An arginine sits beside a patch of oily side chains on the target, a response regulatory domain-containing protein from Bacteroidota. The binder facing it is a three-helix minibinder of 70 residues.

Target sequence: MNKVNRLWVVDDDEIYRFAIKIIINRACIAEQTFYFDNGQVAVDAFVENLSDPGQLPDLILLDLNMPVLDGWQFLDAVGKLLPSLSKKVNIFLVSSSNDEEDFARARSLREVHDLIVKPLTTKSLNEIMLRLQQGPIAC

Starting binder: MTAPEALAFMRRGMAVLARLTEQARRDGDAASADFYLTGYRFLLDLYNVFLRRYRAGDTTIPERVARIVN

Here is the predicted structure of the unmutated complex.
């Protein structure tokens, strides 16, 4: 596995976004990466591009704790749209805490691959990429 | 954005990351400290390469720098 084509990072923490941008750039895991500073802007972008799957992400790193529209609300809005898409959208949730209720909830959602505790490291990003490669599909 | 402006932006970014690393260490938050320090080290490596080229007369902004500063 080399790269996903389009990566979305949805996280309201400006400093975290700056740091993760540097790390993602070094890890070379995506052809294009897009940063959203709240869930509502990300939902709006997703809905606006429903008719053009090439503009939708292959991977979303989605923060749970955000003002305006949180990660769970994002999943409520976007999750119901995923089955009708001709493209697979992979979602990993990110949390600042190790809350067992959040892990249990994430595991109960088909649209979520996993929940990872922040901060995402080079190792975390590589593990995500390996999990996206699991199965018979060669890249 | 000019090469001097991009270099200045990178210096400010390194300063922020260094402060956050130190704060996380004081707070006992080793994971956050490592995260910010990793970002700092990557940015410093890129900055040093860019600065050397700039001082040698190359005023272009490398693609990897452009992805960070825009």
């Amino acid at each position: 596995m080399n790269k996903v084509n389009r990566l979305w990072v949805v996280d309201d923490d400006e400093i975290y976004r700056f740091a993760i941008k540097i790390i993602i750039n070094r890890a070379c895991i995506a052809e294009q990466t897009f940063y959203f500073d709240n869930g509502q802007v990300a939902v709006d972008a997703f809905v606006e591009n429903l008719s053009d799957p090439g503009q939708l992400p292959d991977l979303i790193l989605l923060d749970l704790n955000m003002p305006v529209l949180d990660g769970w609300q994002f999943l409520d809005a976007v999750g119901k749209l995923l089955p009708s898409l001709s493209k697979k959208v992979n979602i990993f949730l990110v949390s600042s805490s190790n809350d067992e209720e959040d892990f249990a909830r994430a595991r109960s959602l088909r649209e979520v691959h996993d929940l990872i505790v922040k901060p995402l490291t080079t190792k975390s990003l590589n593990e995500i990429m390996l999990r996206l490669q699991q199965g018979p599909i060669a890249c | 954005m000019t090469a001097p402006e991009a270099l200045a932006f990178m210096r400010r970014g390194m300063a922020v990351l260094a402060r956050l690393t130190e704060q996380a260490r004081r707070d006992g938050d080793a994971a956050s400290a490592d995260f910010y320090l990793t970002g700092y080290r990557f940015l410093l490596d890129l900055y040093n390469v860019f600065l050397r080229r700039y001082r040698a007369g190359d005023t272009t902004i490398p693609e990897r720098v452009a992805r960070i500063v825009n």

That arginine is target R26, on a helix that also carries I15, F18, A19, I22 and I23; target P119 lies in a nearby loop. All structures and outcomes here come from computation, and none from measurement. Each mutant is made from and compared with the template, the best design so far. Residues are the binder's unless marked as the target's.

Q: L20 in helix 1 grazes target I15, and G39 in helix 2 grazes target I22 and I23. What do L20->Y and G39->I do?

A: They are predicted to destabilize the complex greatly. No reliable pose emerges, so contacts cannot show which replacement is responsible.

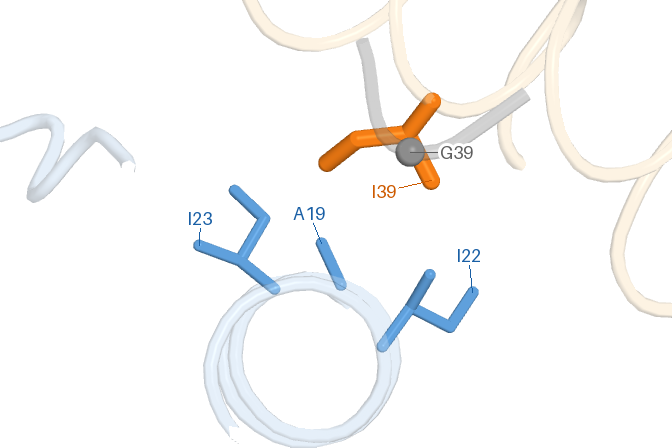
G39->I is shown with the old residue in gray, the new in orange, and target A19, I22 and I23 in blue. In every panel, a dashed line is a polar contact in that particular model; the text counts only contacts that most of the models share.

Q: In helix 2, S32 brushes target P119, while F35 nestles among target Y16, A19, I20, I23, P119 and L120. How do S32->M and F35->I fare?

A: Predicted binding is sharply reduced, and the binder's placement becomes uncertain. Isoleucine may be unable to cover the surface that the ring spans.

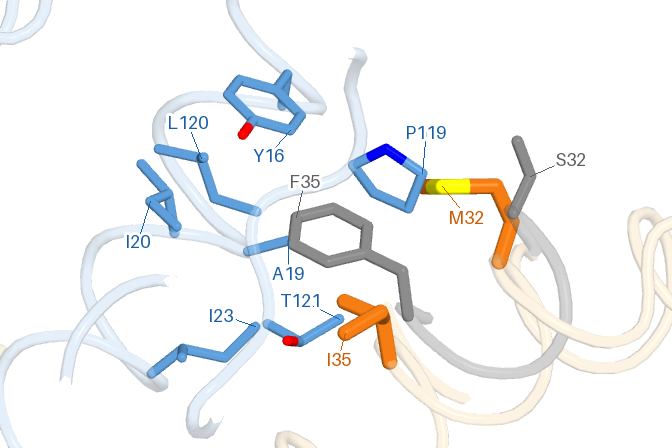
F35->I and S32->M appear with target Y16, A19, I20, I23 and P119 through T121.

Q: G39 lies lightly against target I22 and I23, and R64 in helix 3 hydrogen-bonds with target N25, close to target R26. What follows from G39->E and R64->S?

A: This mutant far outperforms the start in silico and becomes the template. E39 forms a salt bridge with target R26, while S64 makes no lasting contact. Trading repulsion for attraction at the arginine probably helps, though neither replacement is tested alone.

The pose also shifts. In helix 1, F9 adds target K21 and I22 to its contacts, R12 pairs with target E14, and L17 leaves target F18. F35 loses target Y16 and A19.

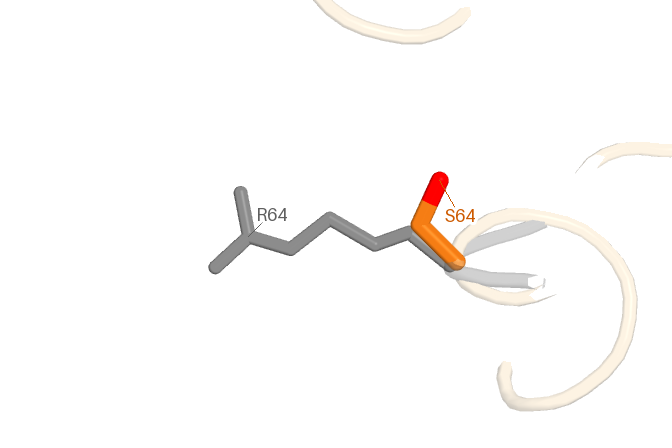
R64->S is shown with the old binder laid onto the new pose.

Q: F35 now rests on target I23, P119 and T121, and F42 in helix 2 on target R26. What about F35->W with F42->A?

A: The mutant underperforms badly in silico, with no dependable pose. Tryptophan may be too bulky beside the loop, or alanine may give up too much packing.

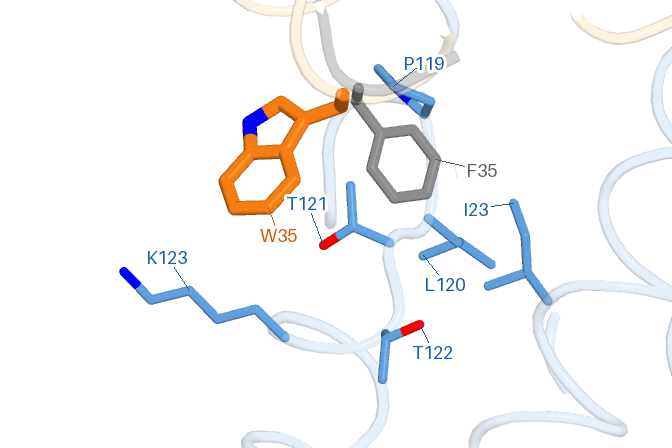
F35->W appears with target I23 and P119 through K123.

Q: P4 in helix 1 has no persistent target contact, and S32 now presses on target P119. What do P4->A and S32->N bring?

A: Predicted binding is reduced. A4 remains free of the target and N32 still meets target P119, so the contacts leave the loss unexplained.

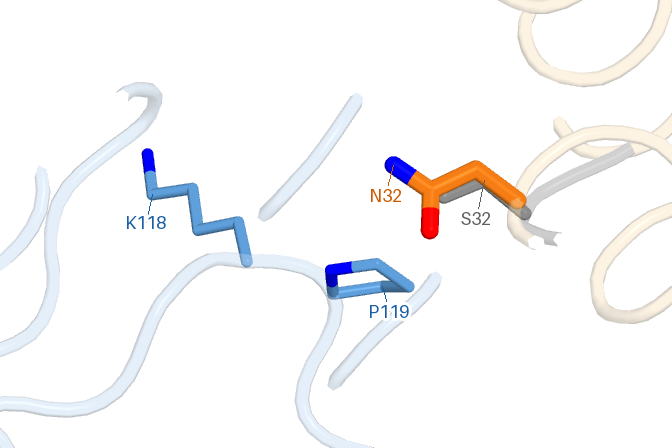
S32->N is drawn with target K118 and P119.

Q: L17 skims target A19, and R67 in helix 3 skims target N25. What happens with L17->H and R67->M?

A: The pair is predicted to destabilize the complex. Yet H17 settles on target A19, L43 on target I22 and N70 on target N25, while M67 brushes target N25 and R26. Partly burying a polar histidine might cost more than these contacts return.

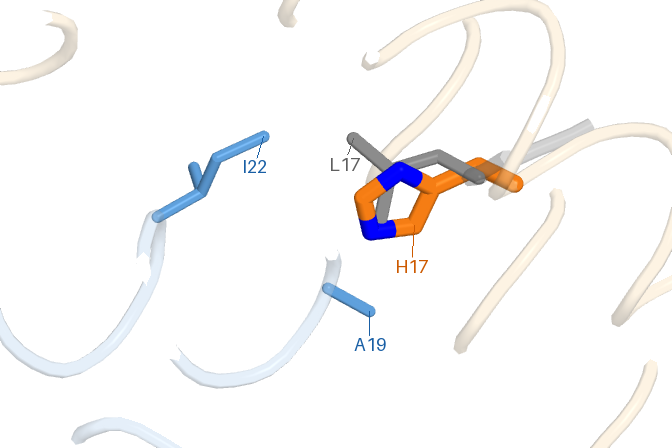
L17->H is drawn with target A19 and I22.

Q: R19 in helix 1 leans on target I15, and E39 pairs with target R26. How do R19->E and E39->D turn out?

A: Predicted binding is greatly reduced, and no pose is trustworthy. Aspartate keeps the charge but is one carbon shorter, perhaps too short for the bridge. Glutamate at 19 could also be repelled by target E14.

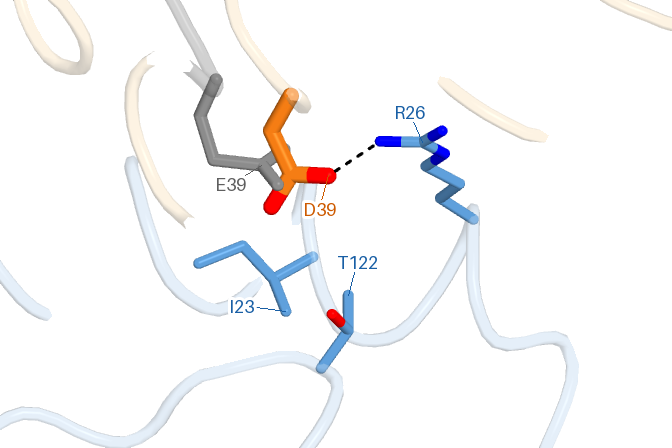
E39->D appears with target I23, R26 and T122.

Q: F9 covers target F18, K21 and I22, while L17 just reaches target A19. What comes of F9->H and L17->M?

A: Predicted binding is essentially unchanged, and the template stays. H9 keeps only target F18, but M17 lies against target A19 and I22, and L43 gains target I22. The added packing may offset the loss.

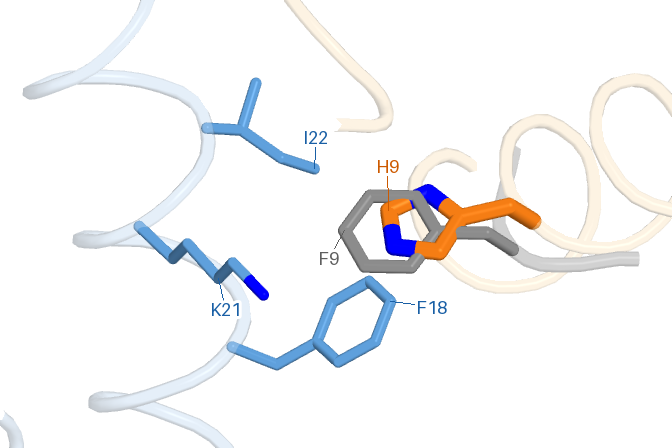
F9->H is shown with target F18, K21 and I22.

Q: With F9 on those same three residues and S32 on target P119, what do F9->K and S32->Q do?

A: They are predicted to destabilize the complex strongly, leaving no clear pose. Lysine may be a poor substitute for a ring beside the positive target K21.

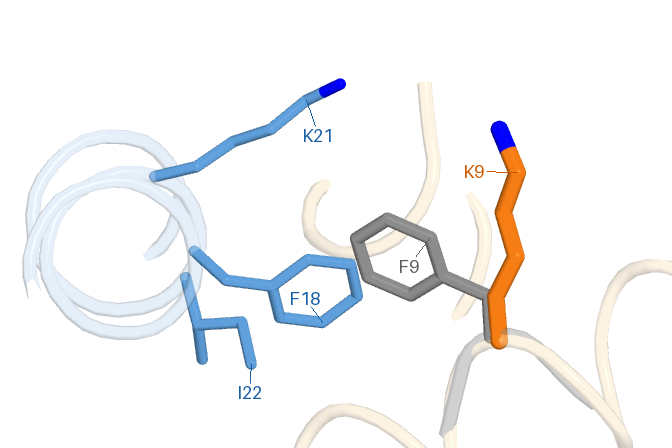
F9->K is shown with target F18, K21 and I22, the mutant laid onto the template's pose.

Q: G13 in helix 1 grazes target F18 and I22. I68 in helix 3 contacts target I22 and R26, and its backbone hydrogen-bonds to target N25. What of G13->Y with I68->L?

A: In silico, the mutant underperforms by a wide margin and cannot be placed reliably. Tyrosine may not fit where glycine faces the target helix, although reshaping residue 68 could also matter.

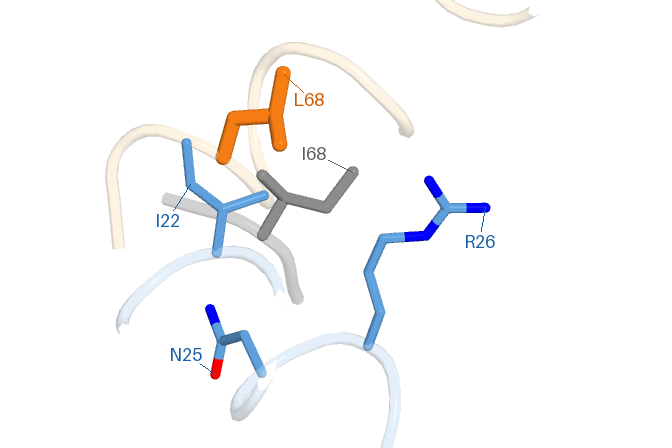
I68->L appears with target I22, N25 and R26.

Q: F9 lies on target F18, K21 and I22, and F42 on target R26. How do F9->E and F42->E fare?

A: Predicted binding is much reduced. E42 keeps its contact with target R26 and adds a salt bridge, but E9 retains only target F18. Lost nonpolar packing plausibly outweighs the new charge pair.

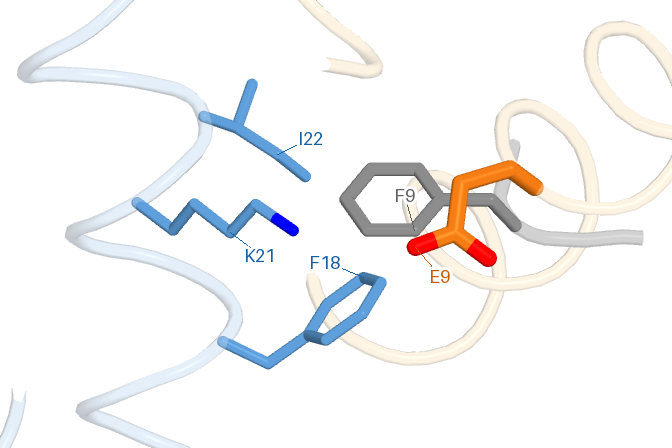
F9->E is drawn with target F18, K21 and I22.

Q: F9 spans target F18, K21 and I22, and V16 in helix 1 sits among target I15, F18 and A19. What follows F9->L and V16->P?

A: The replacements are predicted to destabilize the complex severely, and no convincing pose remains. Proline lacks the backbone hydrogen that a helix needs and probably distorts helix 1, obscuring leucine's effect.

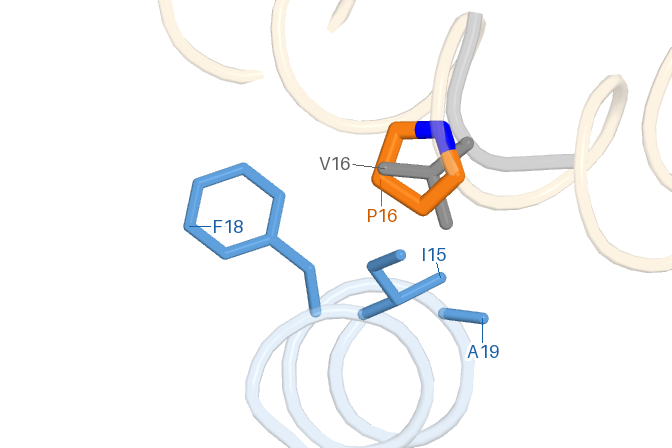
V16->P is shown with target I15, F18 and A19.

Q: S32 meets target P119, and V69 in helix 3 brushes target N25. What about S32->W and V69->S?

A: This mutant underperforms heavily in silico, its pose uncertain. Tryptophan may crowd the target loop.

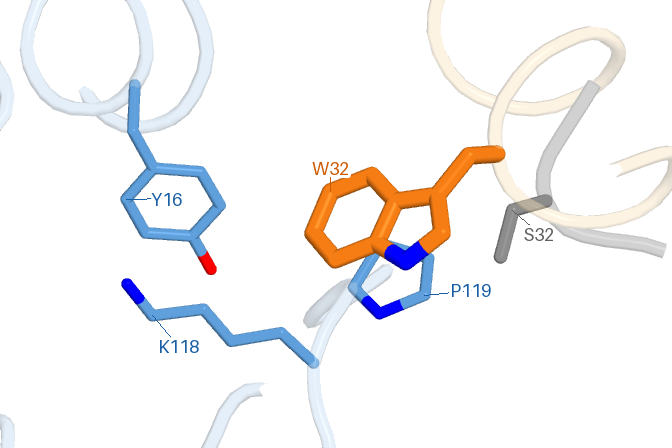
S32->W appears with target Y16, K118 and P119.

Q: R19 rests on target I15, and F42 on target R26. What do R19->L and F42->R bring?

A: Predicted binding is steeply reduced. The binder adopts another pose, in which neither new residue holds a target contact. Repulsion between R42 and target R26 may contribute.

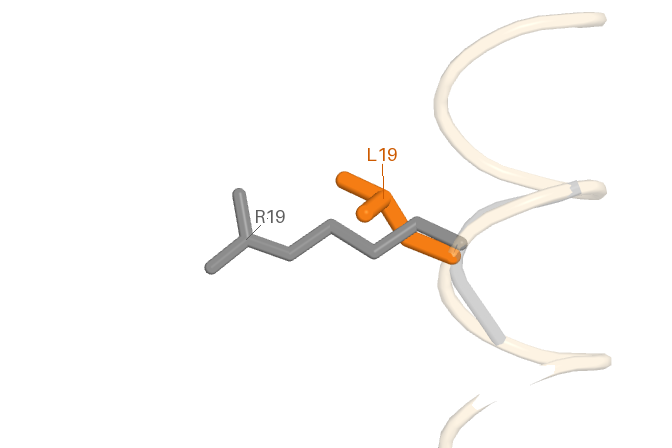
R19->L is shown with the old binder laid onto the new pose.

Q: R12 forms a salt bridge with target E14 and leans on target F18, while F42 lies against target R26. What happens with R12->Y and F42->L?

A: Predicted binding is improved, and both replacements enter the template. Y12 rests on target F18 without the salt bridge, and L42 only grazes target R26. Aromatic packing may suit position 12 better than a charge pair, but the credit cannot be divided.

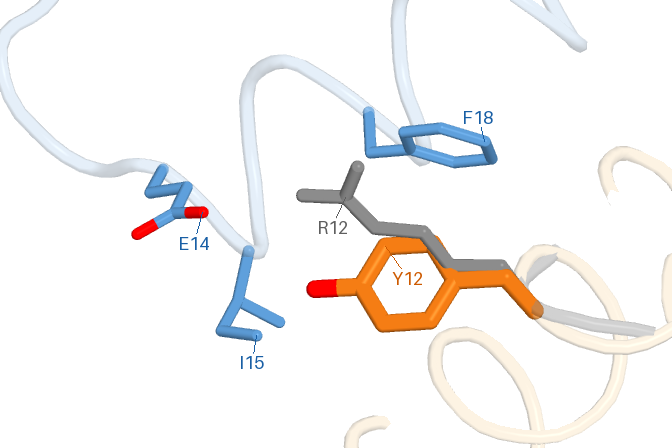
R12->Y is drawn with target E14, I15 and F18.

Q: F9 still covers target F18, K21 and I22, and L42 skims target R26. How do F9->Y and L42->K turn out?

A: The mutant underperforms in silico. Y9 keeps only target F18, and K42 presses against the like-charged target R26. Either change could explain the decline.

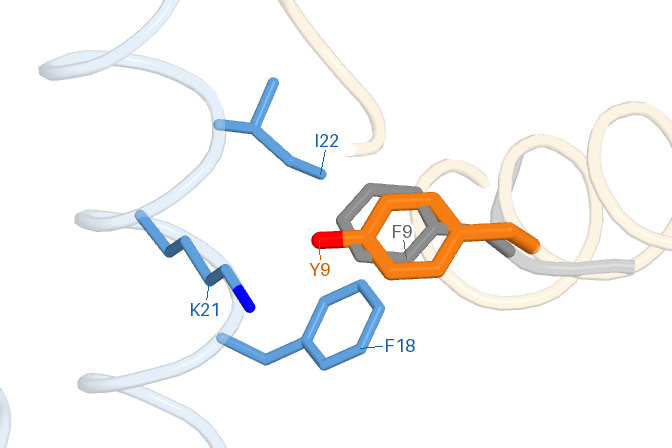
F9->Y appears with target F18, K21 and I22.

Q: Which design is best overall?

A: The one carrying R12->Y, G39->E, F42->L and R64->S. Its interface is modelled with confidence, and its predicted binding is greatly improved over the start.

Final binder: MTAPEALAFMRYGMAVLARLTEQARRDGDAASADFYLTEYRLLLDLYNVFLRRYRAGDTTIPESVARIVN

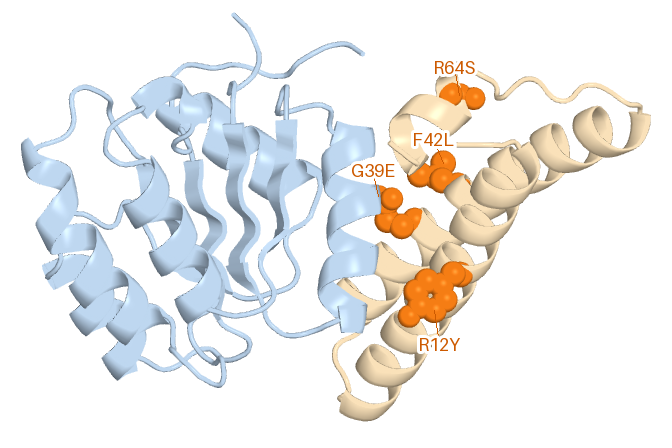
The final complex shows the target in pale blue and the binder in pale orange, with side chains that differ from the start as orange spheres.

Q: What does this target want from a binder?

A: The predictions favor nonpolar cover for the target helix and an acidic partner for its arginine. Aromatic F9 and Y12 and compact V16 gather around target F18, while R19 and L20 cover target I15. Small S32 and aromatic F35 and Y36 meet target P119. Glutamate at 39 lies on target I23 and pairs with target R26, with uncharged residues at 42 and 64. In helix 3, I68 supplies a branched side chain to target I22 and a backbone hydrogen bond to target N25, and R67 rests on target C139.

The predictions argue against charge at 9, positive charge near target R26, a shorter acid at 39, larger residues at 13 or 32, isoleucine or tryptophan at 35, and proline in the middle of helix 1. Because every mutant pairs two replacements, each preference remains an inference.